# Reading a nanobody's interface with ThiS

Our target is ThiS from Spirochaetota, a small sulfur carrier in thiamine biosynthesis. The site spans strands and neighbouring loops, where hydrophobic side chains lie beside charged ones.

Here is the target: MRLKMNIKVNGEIIEIEENLSLIQFLQNKNIPEKKIIIEKNKTILSDLNAFLKEGDVLEIIRLVGGG

And here is our starting binder, a 126-residue nanobody: QVQLVESGGGLVQAGDSLRLSCAASGRTDSILFMAWFRQAPGKEREFVAAILWRGDFTYYADSVRGRFTISKDNAKNTVNLRMNSLKSEDTAIYYCAALRRGGESVLTDPSSYAYWGQGTQVTVSS

This is the structural model for those sequences.
């Protein structure tokens, strides 16, 4: 059984598995990594391989609308 | 609540420069992005430029990239738009807007912005 943790994404608290990377999280949610801006804990991320931690706060902003 | 007040609009000639300012007041700690939008008569409000409020990121519409520069002064809670090489198609009411943290957001979509100023008119004559 894998341990779980909570993060906050665009204002919503969600439960994820520990040791999940940002790119894995995006893939799991079917969020394309292009044409988005990601702020983690008030810092813009450029490294999508960074691991997420308990209590991380993500703001995921699309640059353009997907229609 | 956040209140936004634009200034600096006016009538200029094609090729001129103009600087718009937007003063933010109230609970500005919730702001993620500040942006400029514009609306010409008979057209929909369109994205011009955005700046990350607490950080180092800017994004521009293709129509203004290289001519306009968005900047900020967090000590004064202001955002500026320097507009160079103005063209008649830049004629519009320019609006300052703030995108707050939380919720689903699209940077270039006016519907993602919670707070708006009253607008300032920019008119570019040929």
């Amino acid at each position: 059984m894998r341990l779980k943790m909570n993060i906050k994404v665009n204002g919503e608290i969600i439960e994820i598995e520990e040791n999940l990377s940002l790119i894995q999280f995006l893939q799991n949610k079917n969020i394309p990594e292009k044409k988005i801006i990601i702020e983690k804990n008030k810092t813009i991320l450029s490294d999508l391989n960074a691991f997420l931690k308990e209590g991380d706060v993500l703001e995921i902003i699309r640059l353009v609308g997907g229609g | 609540q956040v209140q936004l007040v634009e200034s600096g609009g006016g009538l200029v000639q094609a090729g001129d420069s103009l600087r718009l300012s937007c003063a933010a007041s109230g609970r500005t700690d919730s702001i993620l992005f500040m942006a400029w939008f514009r609306q010409a008569p008979g057209k929909e409000r369109e994205f011009v430029a955005a700046i990350l409020w607490r950080g180092d990121f800017t994004y521009y519409a293709d129509s203004v990239r290289g001519r306009f520069t968005i900047s900020k002064d967090n000590a004064k809670n202001t955002v500026n738009l320097r507009m160079n090489s103005l063209k008649s198609e830049d004629t519009a009411i320019y609006y300052c807007a703030a995108l707050r943290r939380g919720g689903e957001s699209v940077l270039t979509d006016p519907s993602s912005y919670a707070y708006w100023g009253q607008g300032t008119q920019v008119t570019v004559s040929s």

Every structure and every change in binding here comes from computation, with nothing measured at the bench. Each step mutates the current lead, the best design so far, and residues are numbered sequentially rather than by an antibody scheme.

At the outset, the nanobody's CDR1 and CDR2 loops cover ThiS Ile37, Ile44 and Ile61. CDR3 pairs its backbone with ThiS Arg62 and Leu63, and its Arg101 forms a salt bridge to ThiS Glu39.

## CDR3 and its CDR2 neighbours

We begin in CDR3 with Arg101→Thr and Val106→Asn, a pair predicted to be strongly deleterious. The salt bridge to ThiS Glu39 disappears, and where valine touches ThiS Arg62, Val64 and Gly65, asparagine keeps only Val64. The binder's Thr108 also loses its hydrogen bonds to ThiS Leu63. Either mutation could be responsible.

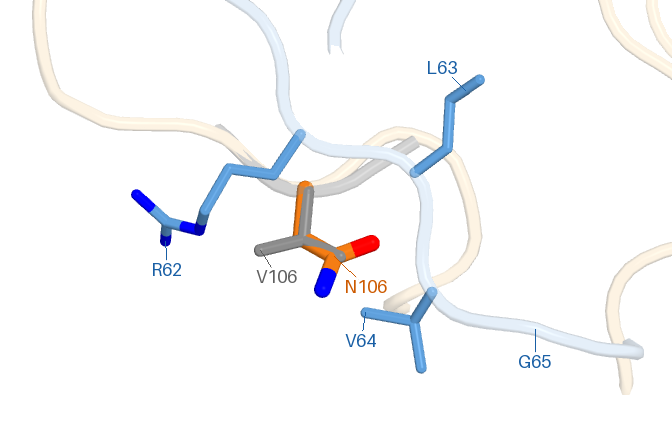
Val106→Asn, with the old side chain in gray, the new one in orange, and ThiS Arg62 through Gly65 in blue. These views use one predicted model apiece and draw its polar contacts as dashes; the text goes by what most predictions agree on, which may be fewer bonds.

Next come Tyr59→Trp in CDR2 with Glu104→Thr and Leu107→Val in CDR3, and the prediction is neutral. Positions 59 and 107 still rest against ThiS Leu63, and Val107 keeps the backbone bond to ThiS Arg62. Glu104 has only a glancing contact with ThiS Asn10 to lose. Similar contacts may explain the similar result, and we keep the starting design.

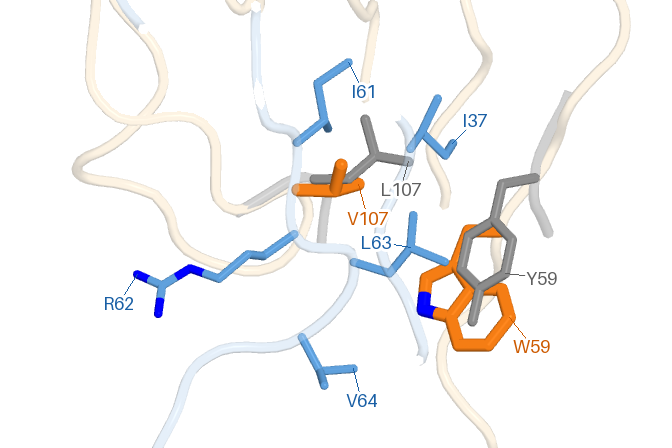
Leu107→Val and Tyr59→Trp beside ThiS Ile37 and Ile61 through Val64.

Phe57→Tyr with Thr108→Leu is predicted to be beneficial. In CDR2, the tyrosine retains contact with ThiS Ile37 and also reaches Ile44. In CDR3, leucine preserves the backbone pairing with ThiS Leu63 while trading a side-chain hydrogen bond for packing against that residue. Broader hydrophobic coverage may be what helps, though we cannot divide the credit. Both mutations enter the current lead.

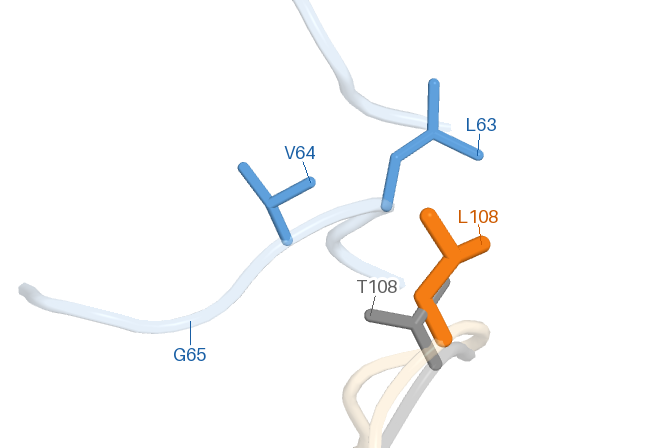
Thr108→Leu alongside ThiS Leu63, Val64 and Gly65.

## CDR1 and the target's strands

With Phe33→Tyr, the predicted effect is strongly deleterious. Phenylalanine lies against ThiS Ile37 and Ile61, but the variant cannot be placed reliably on the target, so we have no new contacts to read. Perhaps a hydroxyl is hard to accommodate among those nonpolar side chains.

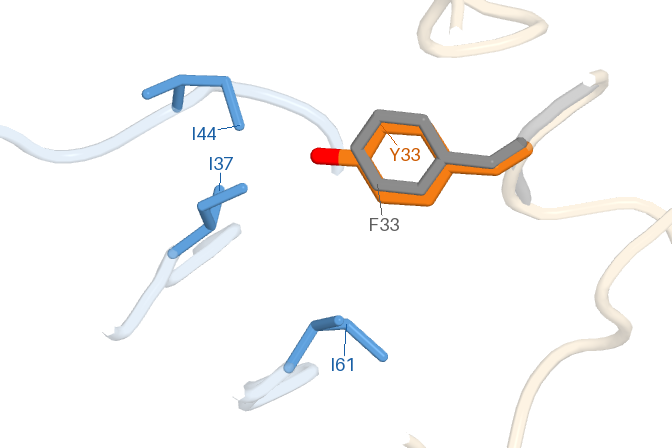
Phe33→Tyr with ThiS Ile37, Ile44 and Ile61.

Next door, Leu32→Phe is predicted to be neutral. The ring keeps leucine's contacts with ThiS Glu59 and Ile61 and adds Glu39, while the binder's Phe33 slips off ThiS Ile37. Gain and loss may cancel, and the current lead keeps its leucine.

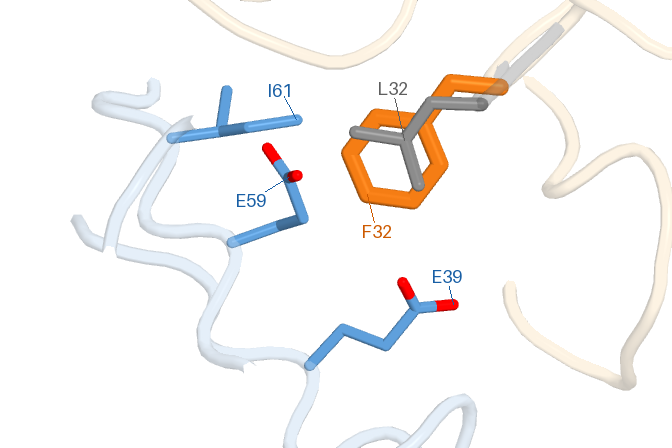
Leu32→Phe near ThiS Glu39, Glu59 and Ile61.

## Around the target's Leu63 and Lys42

Leu108→Asp comes out as deleterious in the prediction. The backbone bond to ThiS Leu63 survives, but the side chain leaves that residue to touch ThiS Val64 and hydrogen-bond to the backbone of Gly65. The binder's Tyr57 also loses ThiS Ile44. A charge may be costly beside this nonpolar stretch, and we leave it behind.

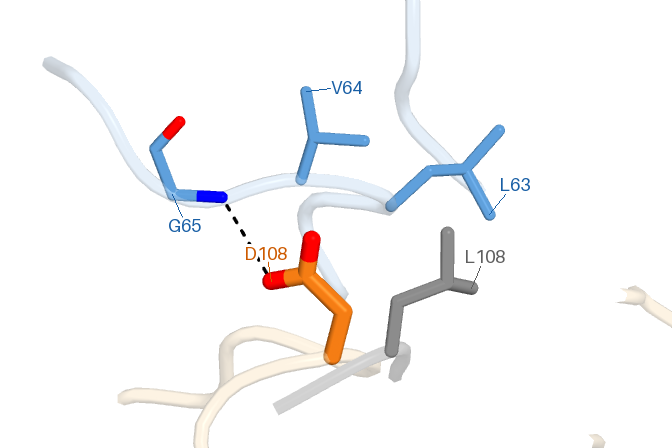
Leu108→Asp with ThiS Leu63, Val64 and Gly65.

The next step combines Arg54→Ser, Leu99→Ile and Leu108→Thr, and is predicted to be beneficial. In CDR2, arginine only grazes ThiS Lys42, whereas serine settles against it and hydrogen-bonds to ThiS Glu39. Position 99 in CDR3 has no lasting target contact either way. The restored Thr108 regains its side-chain bond to the backbone of ThiS Leu63, and the binder's Glu104 gains a bond to ThiS Asn10. These polar contacts plausibly help, though no mutation is isolated. All three carry forward.

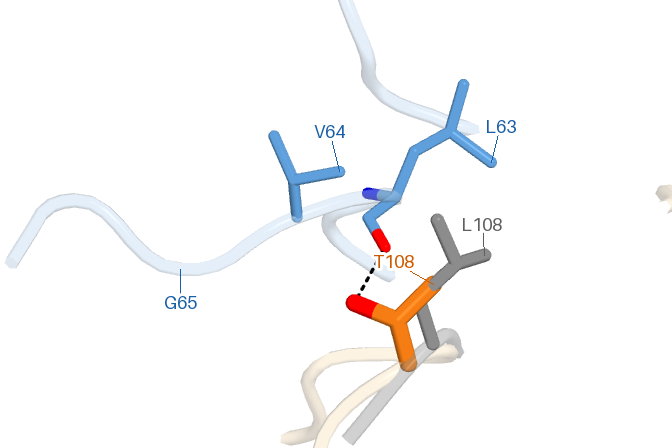
Leu108→Thr beside ThiS Leu63, Val64 and Gly65.

For Leu107→Phe, the prediction is strongly deleterious. The ring keeps leucine's backbone bond and its contact with ThiS Leu63, and adds packing against Ile37, Ile61 and Arg62. But look at the rest of the binder: Thr108 loses its backbone pairing, Ser54 its packing against ThiS Lys42, and Tyr57 its contact with ThiS Ile44. The extra bulk seems to displace its neighbours.

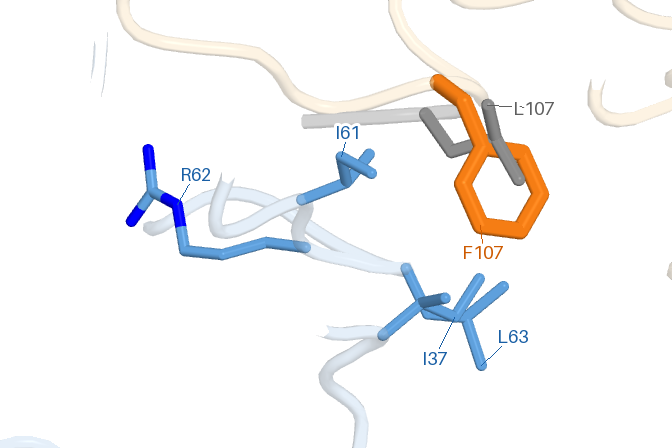
Leu107→Phe among ThiS Ile37, Ile61, Arg62 and Leu63.

Together, Ser54→Lys, Tyr59→Lys and Ser105→Asp are predicted to be strongly deleterious. In the current lead, these positions meet ThiS Glu39 and Lys42, Leu63, and the Arg62 backbone, respectively. The variant has no dependable binding arrangement, so we can only suspect that lysines sit poorly beside the target's positive Lys42 and nonpolar Leu63.

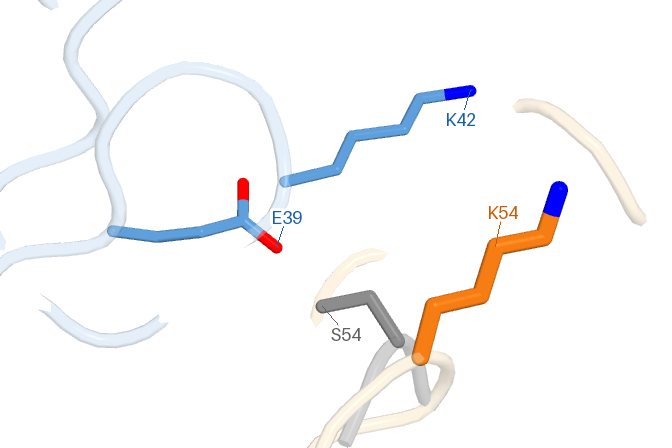
Ser54→Lys near ThiS Glu39 and Lys42, with the variant overlaid on the earlier design's pose.

Now take Arg101→Lys with Val106→Tyr, for which the predicted effect is strongly deleterious. Lysine keeps the charge yet loses the salt bridge to ThiS Glu39 and the contact with Lys42, merely brushing Glu59. Tyrosine retains valine's contacts with ThiS Val64 and Gly65 and adds Arg62. Arginine's reach and shape may matter, but both steps that replace it also change position 106.

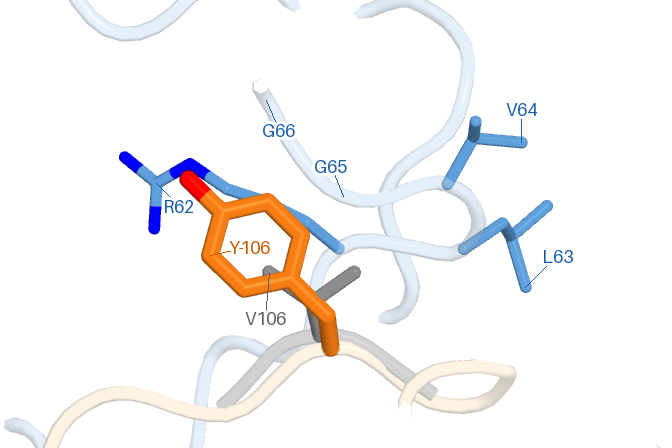
Val106→Tyr along ThiS Arg62 through Gly66.

## The target's isoleucine patch

Phe33→Trp is predicted to be deleterious. Tryptophan still meets ThiS Ile37 and Ile61, but the binder's Leu32 loses ThiS Ile61, and Ser54 no longer rests against ThiS Lys42. Taken with the tyrosine result, this suggests a space suited to a plain phenyl ring.

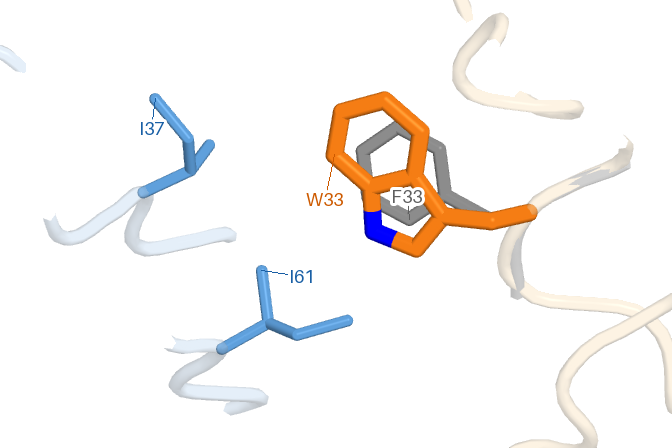
Phe33→Trp with ThiS Ile37 and Ile61.

In CDR2, Tyr57→Met gives a deleterious prediction. Tyrosine spans ThiS Ile37 and Ile44, while methionine reaches only Ile44. The binder's Tyr59 picks up the vacated contact, apparently without making up the difference. A broad, rigid ring may cover this patch better than a flexible chain.

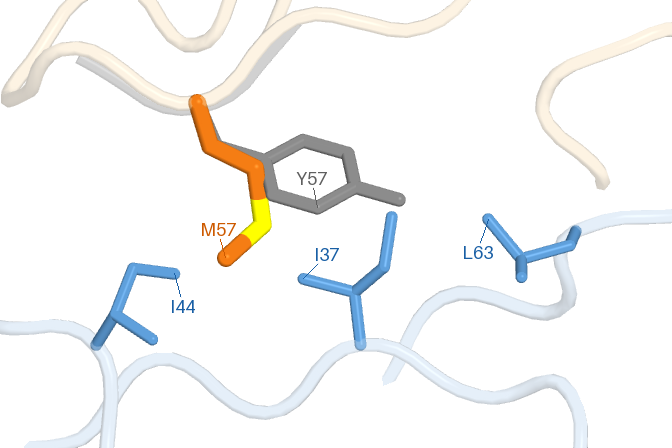
Tyr57→Met near ThiS Ile37, Ile44 and Leu63.

One residue earlier, Asp56→Gly is predicted to be beneficial and joins the current lead. Aspartate makes no persistent target contact, and glycine only skims ThiS Ile44, so the contacts do not explain the gain. Glycine's backbone freedom, or the removal of a charge, might help CDR2 settle.

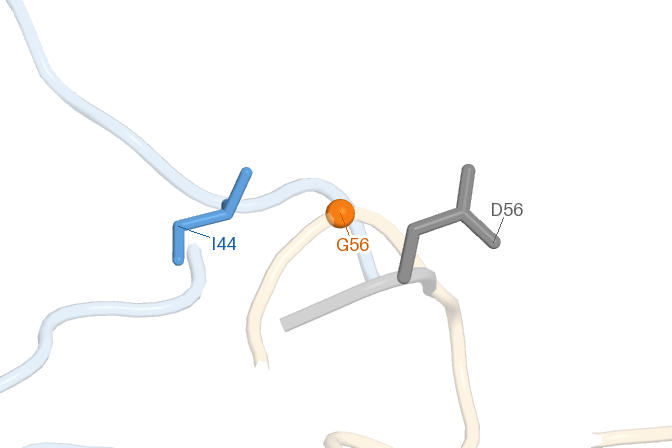
Asp56→Gly beside ThiS Ile44.

Pairing Phe33→Val with Ser105→Trp is predicted to be deleterious. Valine loses ThiS Ile37 and hardly reaches Ile61, while tryptophan simply keeps serine's backbone bond to ThiS Arg62. Hydrogen bonds from the binder's Ser54 and Glu104 to ThiS Lys42 and Asn10 also go. Valine may be too small for the patch, although tryptophan could share the blame.

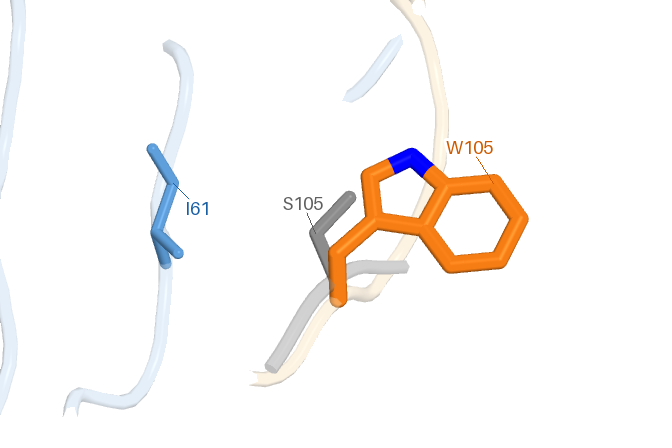
Ser105→Trp with ThiS Ile61.

## Around the target's Glu59

For Leu52→Phe in CDR2 with Gly102→Asp in CDR3, the prediction is strongly deleterious. Phenylalanine keeps ThiS Ile44 and extends to Glu39, while the binder's Ser54 loses its hold on ThiS Glu39 and Lys42. Aspartate retains glycine's backbone bond to ThiS Glu59 and touches Gly11, but brings a negative charge close to that glutamate. Crowding and repulsion are both plausible.

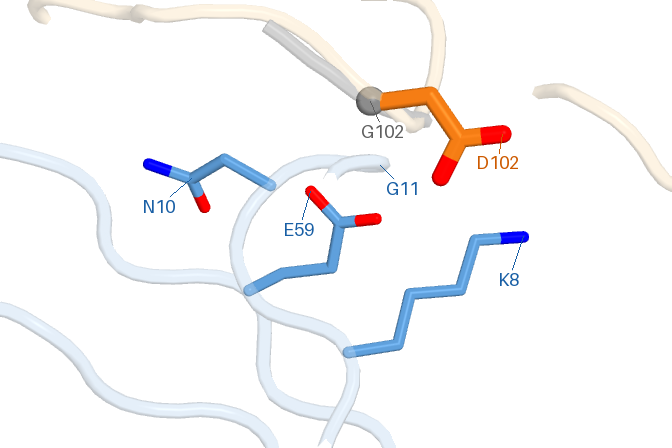
Gly102→Asp among ThiS Lys8, Asn10, Gly11 and Glu59.

The opposite charge, Gly102→Arg on its own, is predicted to be strongly deleterious. The backbone bond to ThiS Glu59 vanishes, leaving only faint contact with that residue and Asn10. The binder's Glu104 loses its bond to ThiS Asn10 too. Since neither charge helps, glycine's small size or flexibility may be what counts.

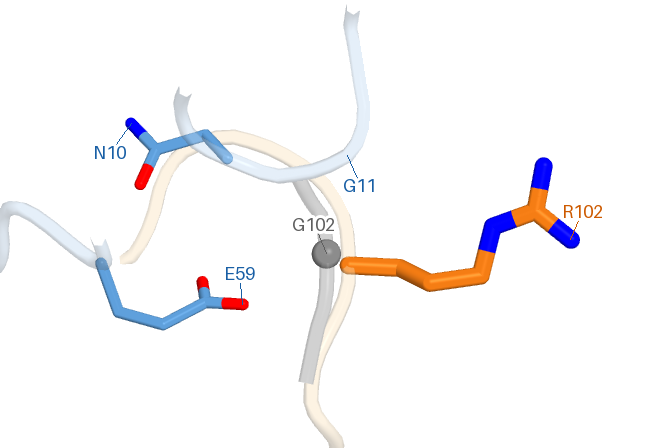
Gly102→Arg near ThiS Asn10, Gly11 and Glu59.

Leu32→Lys together with Thr108→Asn has a strongly deleterious predicted effect. Lysine keeps leucine's contacts with ThiS Glu59 and Ile61 and adds a salt bridge to Glu59. Asparagine preserves the backbone pairing but shifts the side-chain hydrogen bond from ThiS Leu63 to Gly65. Meanwhile, the binder's Phe33 and Leu52 lose ThiS Ile37 and Ile44, respectively. The new salt bridge apparently cannot offset these changes.

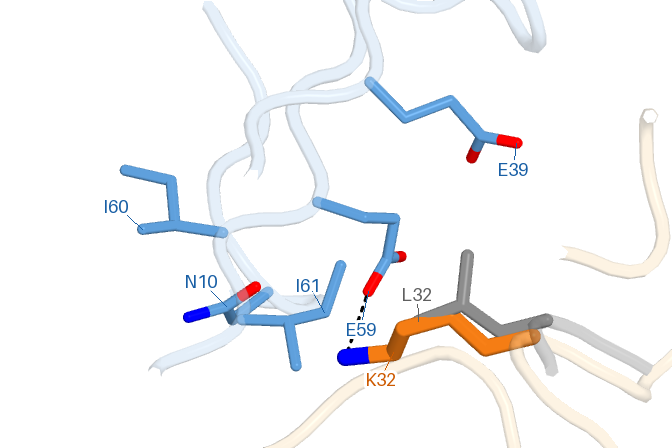
Leu32→Lys with ThiS Glu39, Glu59 and Ile61.

## The whole interface

The best design overall is the one reached with Asp56→Gly, which also carries Arg54→Ser, Phe57→Tyr and Leu99→Ile, with position 108 back at threonine. Together these mutations are predicted to be strongly beneficial relative to the start, and the interface is modelled with confidence.

Its sequence is: QVQLVESGGGLVQAGDSLRLSCAASGRTDSILFMAWFRQAPGKEREFVAAILWSGGYTYYADSVRGRFTISKDNAKNTVNLRMNSLKSEDTAIYYCAAIRRGGESVLTDPSSYAYWGQGTQVTVSS

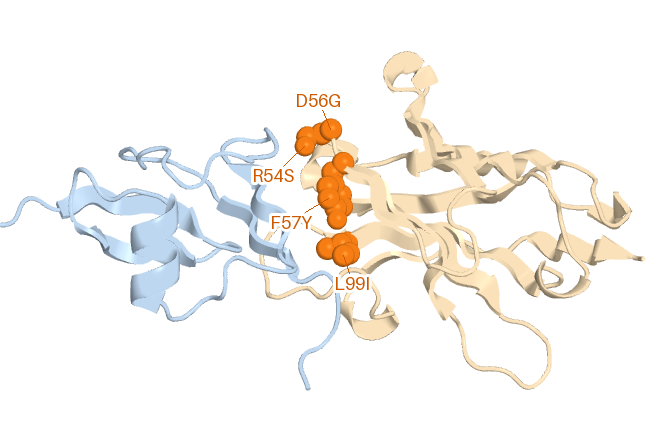
The final complex, with ThiS in pale blue, the nanobody in pale orange, and side chains that differ from the start as orange spheres.

So what does ThiS want from a binder? Over its Ile37, Ile44 and Ile61, the predictions favor well-fitted hydrophobic side chains: phenylalanine at binder position 33 and an aromatic ring at 57, supported by Leu32 and Leu52. Nearby, they favor small residues in CDR2, with Gly56 and a Ser54 that hydrogen-bonds to ThiS Glu39 and Lys42.

In CDR3, the favored designs keep Arg101 bridged to ThiS Glu39 and Gly102 beside ThiS Glu59. Binder positions 105, 107 and 108 pair with the backbone of ThiS Arg62 and Leu63. That stretch suits valine at 106, a modest aliphatic side chain at 107, and threonine or leucine at 108.

The predictions argue against a hydroxyl or larger ring at 33, a phenyl ring at 107, either charge at 102, and aspartate at 108. Above all, they disfavor gaining a local contact at the cost of the packing and hydrogen bonds around it.